Design review of a nanobody against a HEPN domain-containing protein

The target was a HEPN domain-containing protein from Desulfobacterales: MPAKDKHLDIIDRNYKTLIHLSNPEPSDYTEWCIIIIYYMAFHYIQAYLDVNINEHPSSHAVLQNKIKNITQLKPLYGKYRQLEDDSRKARYEGQGFTIYSIRSDNLKNFQEIQNMIFTLLNIQDRQKYDLYKLFPLKRHS

The starting nanobody, numbered sequentially along its chain like the target, was: EVQLVESGGGVVQPGGSLRLSCVASRIIVSDNIMAWYRQTPGNQRDWLATITDNGITVYADSVKGRFTVSRDNAKNTVYLQMNSLRPEDTALYYCRDNSNGYWGQGTLVTVSS

Modelled complex:
């Protein structure tokens, strides 16, 4: 199986994990949701690097430098950086996140990365994930 | 506004089967992430199964292999097929539109010898 497809399979598996974490409410596990959203974006970038330069960076810092320095990925740098920064804060700094901030920031950045990678790789055998559907603002008891 | 109406609950012997239905109005089930939950008195609602807008199904470990979530888009209905039922499956079963946060009223399933 091509390494691109392994990364896309990992993204699919992480989406299922995100479904588990969003029950009964995504507000119960916001830090872990942030971490998973970041890893889905990380694996989209890895899929691009596998296909276009046959690279598999193991460190987040090396991957950040690749995004910054590859012309086709450079528009994603700020978006990826914000996702990674929030993932670090969720893991190490105990920072609380709200459903509102996840929707306005993390989901927006994830969606832009997903859209770009689908376009750049001409992905036709998989579906994009609309993560907004997992994080509703509306409450019902 | 949005209504989710569960049906199909009842009394069944251990090892039996039931199919629950959740008919939705004012939302389209195939456009949303739909899920099933159950609740026993004095406990939190337990998640059981999800069917996503993409048709992906995910199950809690406690019901995997015994329960199947599905949908009929023409009838705007989500189903939960429950097989090999056990007394511990006795609960009030809820349908939920997770994308919008709407709950149904619930349908009672009793598994007793």

Every structure and every effect on binding described here was computed, and none was measured.

In round 1, the binder carrying D31N, D53G and R96H was predicted to fall far short of the starting design, which remained the baseline. Before the replacements, D31 in CDR1 had made a backbone hydrogen bond to target K133, and D53 in CDR2 a salt bridge to the same lysine. R96 in CDR3 had paired with target E25 and hydrogen-bonded to the backbone of target P24. The variant could not be placed reliably on the target. Removing both charge pairs was a plausible cause, though no replacement was tested alone.

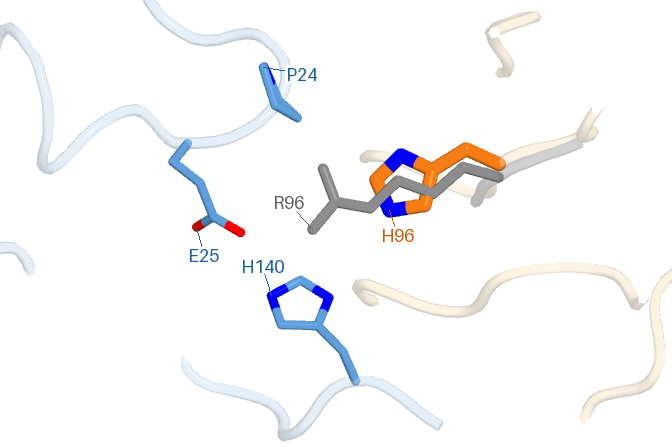
R96H near target P24, E25 and H140, with the old side chain in gray, the new one in orange and target residues in blue. These views use one predicted model apiece and draw its polar contacts as dashes; only those that persist from model to model count as bonds in the text.

Round 2 made T52A in CDR2, and the computed consequence was a loss in binding. Alanine still lay against target Y15, as threonine had, but its neighbors fared differently. Binder N54 lost its packing against target Q127, binder I56 lost target Y129, and binder D53 now sat near the like charge of target D130. This suggested that position 52 helped set the shape of the loop.

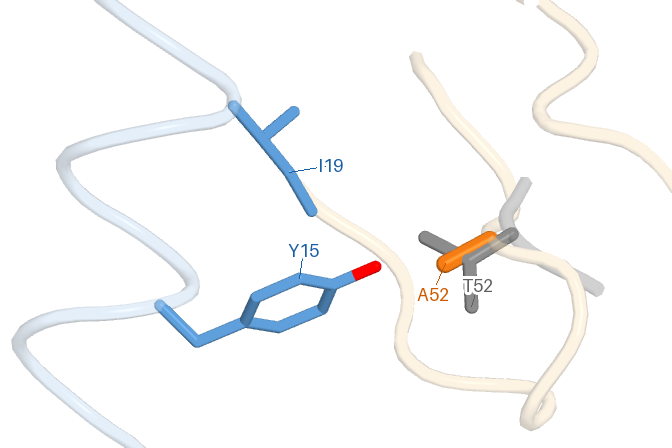
T52A beside target Y15 and I19.

With I56V and Y59I in round 3, the binder was expected to grip the target more loosely than the baseline did. In CDR2, I56 had rested against target Y15, K16 and Y129, whereas valine, one carbon shorter, reached only the first two. Binder position 59 merely grazed target H20 with either side chain. The lost reach to target Y129 was the likelier explanation, but the two replacements were not separated.

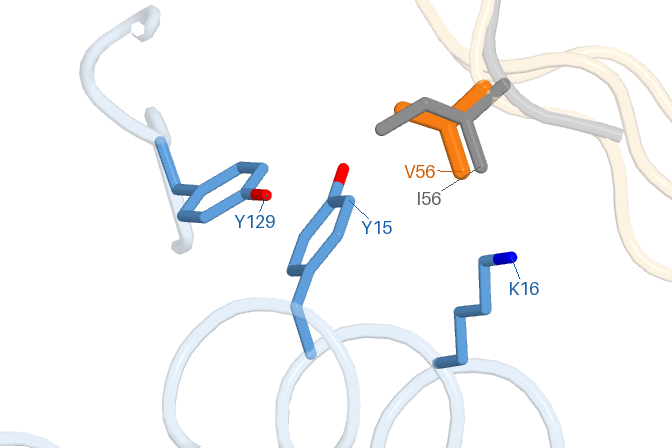
I56V with target Y15, K16 and Y129.

Round 4 combined T52S, S99T and G101A, a set predicted to enhance affinity, and all three entered the baseline. S52 kept the contact with target Y15 and, unlike alanine, retained a hydroxyl. In CDR3, T99 packed against target K133 and hydrogen-bonded to its backbone, just as serine had. G101 had brushed target P136, while A101 made no consistent contact. These contacts did not explain the gain.

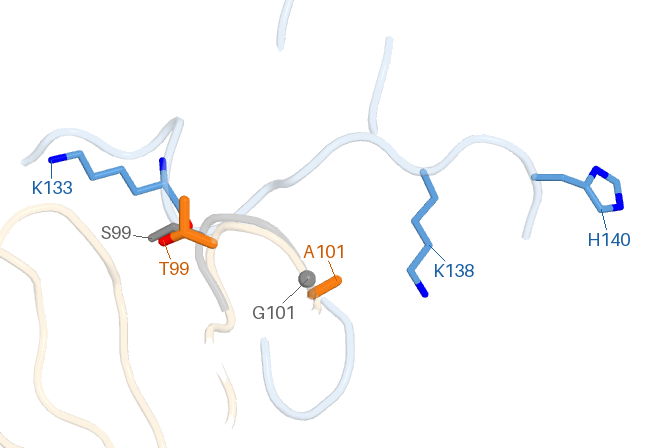
S99T and G101A near target K133, K138 and H140.

In round 5, the binder with S52R and R96F was predicted to bind far less avidly than the baseline. No dependable arrangement of the complex emerged, so there were no new contacts to read. Arginine may have been too bulky for the space that S52 occupied beside target Y15. At binder position 96, phenylalanine could supply neither the charge that paired with target E25 nor the hydrogen bond to the backbone of target P24.

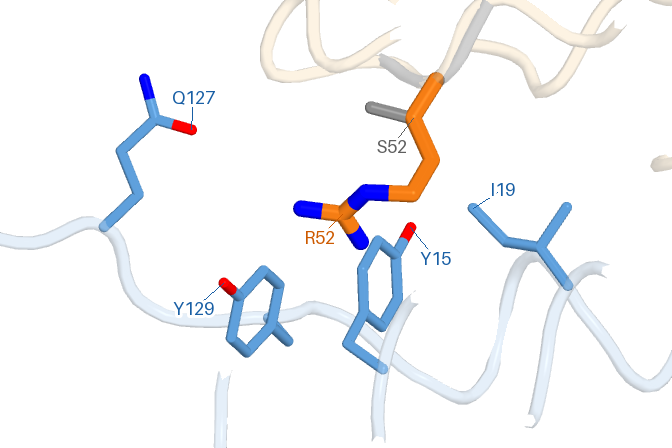
S52R laid onto the baseline's pose, with target Y15, I19, Q127 and Y129.

S52G and T99V, in round 6, appeared to impair modelled binding severely, leaving the binder's position uncertain. Glycine removed the side chain that had met target Y15 and may have loosened CDR2. Valine has nearly the shape of threonine but lacks its hydroxyl, a likely partner for the backbone of target K133. Either change could have been responsible.

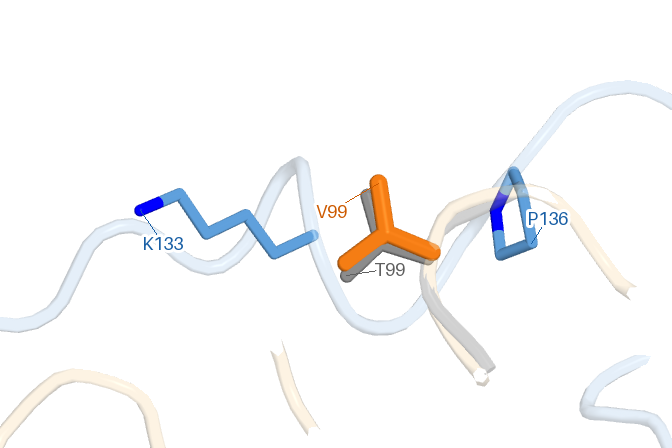
T99V beside target K133 and P136.

The binder carrying T50M and T99Q in round 7 underperformed the baseline by a wide margin in predicted binding. T50 in CDR2 had sat against target I19, and T99 against target K133. Both replacements put a long, flexible side chain where a short, branched one had fitted. Crowding was a reasonable inference, although the modelled complex was too uncertain to confirm it.

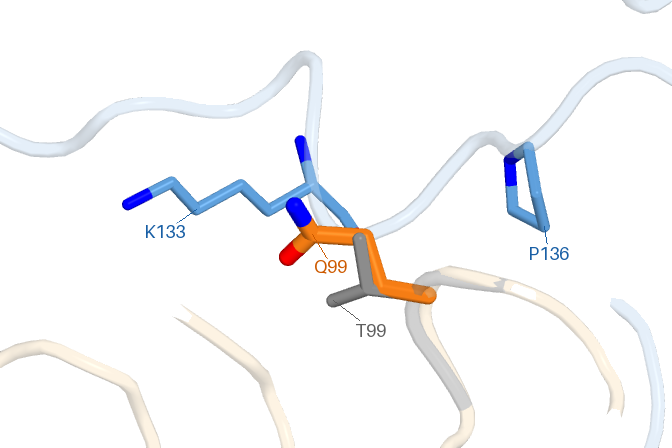
T99Q overlaid on the baseline's pose, with target K133 and P136.

Round 8 brought S52V, V58Q and T99L, and the computed result was a large loss in binding, with no trustworthy placement. V58 in CDR2 had nestled among target K16, I19 and H20, a surface that probably suited a compact hydrophobic group better than a longer, polar glutamine. The other two replacements removed hydroxyls next to target Y15 and K133, so there were three possible causes.

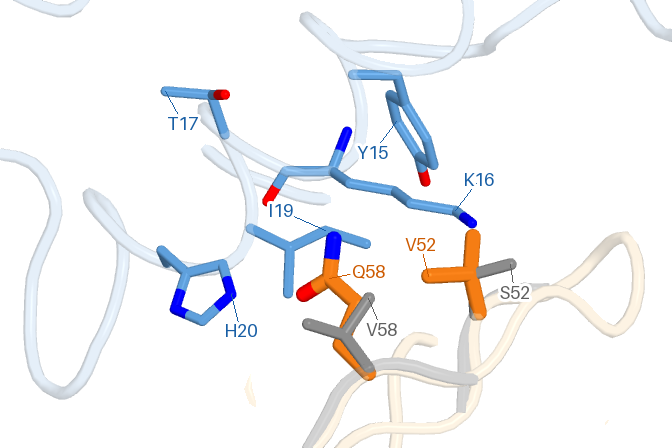
V58Q and S52V laid onto the baseline's pose, with target Y15, K16, T17, I19 and H20.

Once D31Y was made in round 9, the binder was expected to hold the target more loosely than the baseline did. The hydrogen bond to target K133 survived, consistent with its coming from the binder's main chain. The contacts therefore left the loss unexplained, although removing a negative charge near that lysine may have cost some electrostatic attraction.

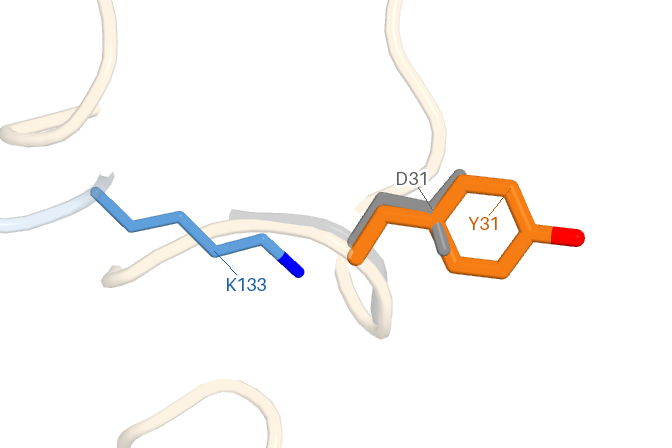
D31Y next to target K133.

In round 10, S52L with T99S was predicted to lower affinity sharply, and the earlier contacts with target Y15 and K133 could no longer be assigned with confidence. Serine at binder position 99 had already supported the hydrogen bond to that lysine's backbone in the starting design. Suspicion thus fell more on the bulky leucine at 52, though it was not tested alone.

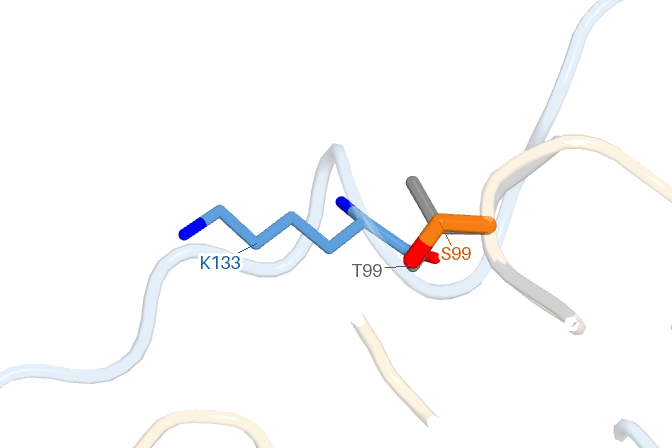
T99S superimposed on the baseline's pose, with target K133.

With T50A and N54H in round 11, the binder was expected to bind much less avidly than the baseline, and it found no convincing position on the target. In CDR2, T50 had covered target I19, while N54 had both touched and hydrogen-bonded to target Q127. Alanine offered less surface for packing, and a histidine ring may not have reproduced the geometry of the asparagine amide.

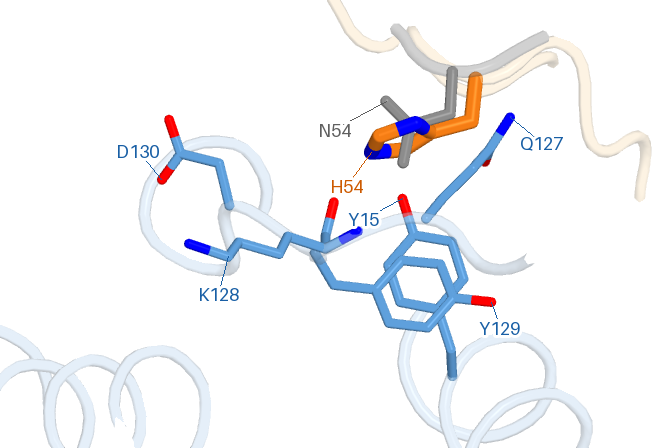
N54H among target Y15, Q127, K128, Y129 and D130.

I33V and A101V, in round 12, appeared to improve modelled binding, and both were carried into the baseline. In CDR1, V33 lay against target K133 and L134, as isoleucine had. In CDR3, where A101 had lacked a regular partner, V101 packed against target P136 and made a backbone hydrogen bond to target R139. Binder Y102 also gained contact with that arginine. Valine's branched hydrocarbon was a plausible match for the nonpolar proline ring.

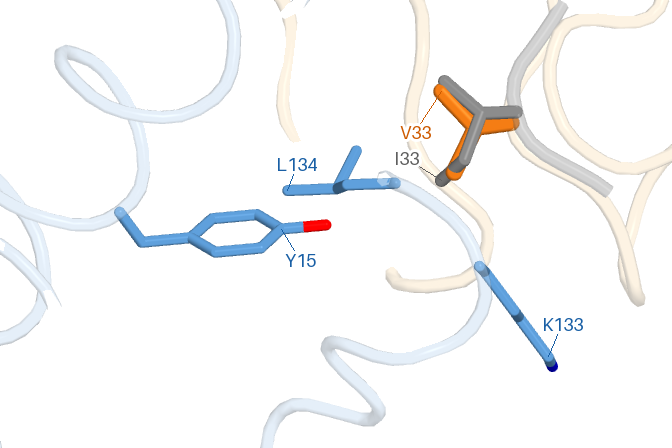
I33V with target Y15, K133 and L134.

In round 13, the binder carrying V33I roughly matched the baseline in predicted binding, so valine stayed. Both side chains contacted target K133 and L134. Because this reversal left V101 in place and preserved the gain, it pointed to A101V as the useful replacement of the preceding round.

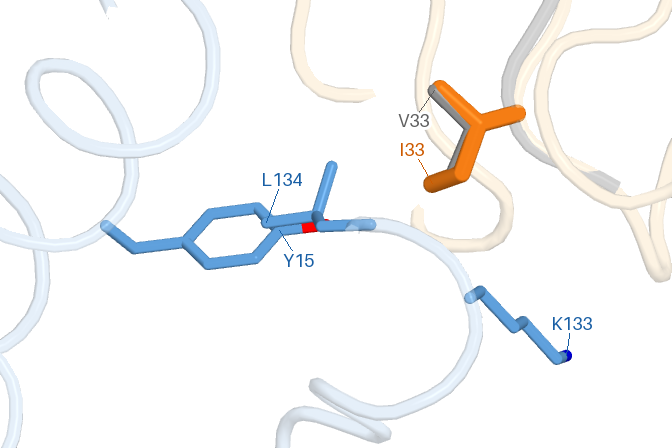
V33I with target Y15, K133 and L134.

Round 14 made N98H in CDR3, and the computed consequence was a gain in binding that made this variant the baseline. Asparagine had offered a hydrogen bond to target N23. Histidine gave that up, but settled against target S22, L134 and P136 and hydrogen-bonded to the backbone of target L134. As the only replacement, it could take the credit, probably because its ring added packing surface while remaining able to form a hydrogen bond.

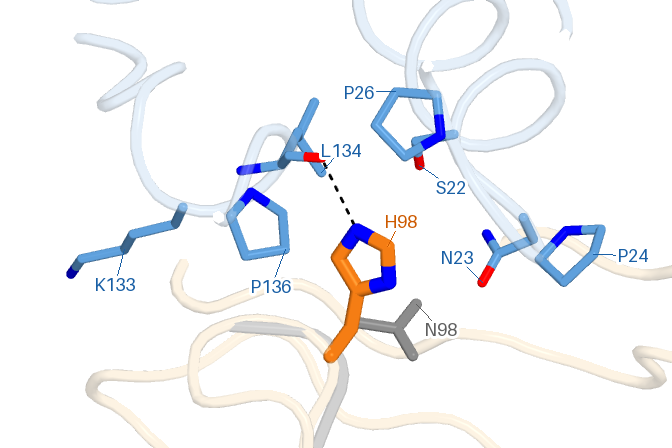
N98H among target S22, N23, P24, P26, K133, L134 and P136.

After V33T and T99R in round 15, the binder was expected to grip the target far more loosely than the baseline did, and no reliable complex was obtained. Threonine put a polar group where V33 had packed against target K133 and L134. Arginine replaced the compact T99 with a long, positive side chain beside that same lysine. Poorer packing, crowding and charge repulsion were all possible.

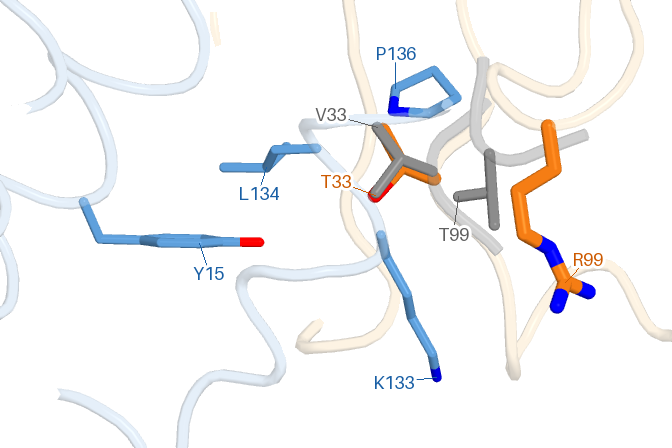
T99R and V33T laid onto the baseline's pose, with target Y15, K133, L134 and P136.

Round 16 combined S52R, D53S and T99Y, which were predicted to lower affinity greatly and left the binding geometry unresolved. Serine at 53 could not keep the salt bridge to target K133. Arginine and tyrosine added bulk where small side chains had met target Y15 and K133. The result resembled earlier rounds that enlarged binder positions 52 or 99, but did not isolate a cause.

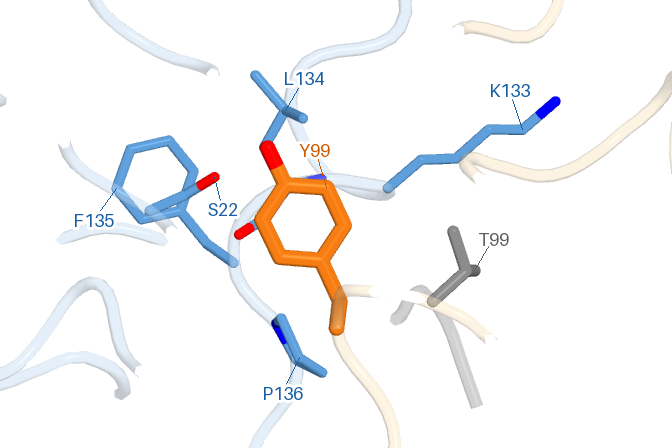
T99Y overlaid on the baseline's pose, with target S22, K133, L134, F135 and P136.

The best design was the baseline set in round 14, which differed from the start by I33V, T52S, N98H, S99T and G101V. It was predicted to bind far better than the starting nanobody, and its interface was modelled with confidence. Its sequence was: EVQLVESGGGVVQPGGSLRLSCVASRIIVSDNVMAWYRQTPGNQRDWLATISDNGITVYADSVKGRFTVSRDNAKNTVYLQMNSLRPEDTALYYCRDHTNVYWGQGTLVTVSS

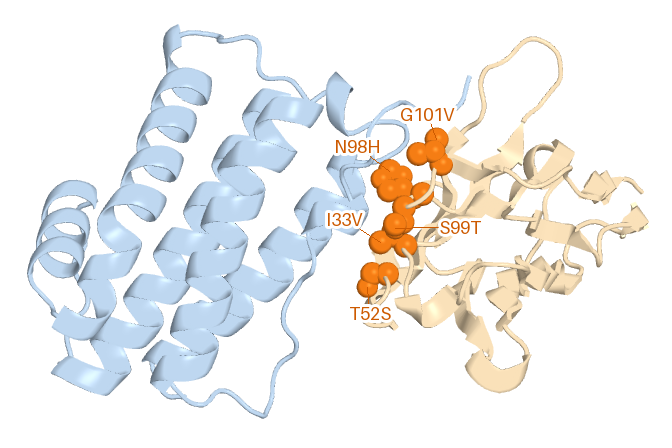
The whole final complex, with the target in pale blue, the binder in pale orange and the side chains that differ from the start as orange spheres.

Overall, the predictions favored a binder that engaged two stretches of the target, Y15 to E25 and Q127 to P136. On the first, binder T50, I56 and V58 covered the helical surface formed by target Y15, K16, I19 and H20, with I56 long enough to reach target Y129 as well. Framework Y37 and W47, never varied, met the target around N23, and binder R96 supplied the positive charge for target E25. On the second, binder N54 hydrogen-bonded to target Q127, while binder D31, V33, D53 and T99 surrounded target K133. The models preferred aspartate to tyrosine at 31 and accepted either valine or isoleucine at 33. The best-supported predicted gains came from histidine at 98 and valine at 101, both of which packed against target P136. The contacts with target R139 did not persist in the final design.

The predictions also favored small, hydroxyl-bearing side chains at binder positions 52 and 99, with serine and threonine respectively in the best design. Every variant with anything other than serine or threonine at either site had weaker computed binding, as did those that removed the charge of D53 or R96, shortened I56, made position 33 or 58 polar, or replaced T50 or N54. Most of those replacements came in combinations, so the case for avoiding any one of them was less direct than for T52A and D31Y, which were tested alone.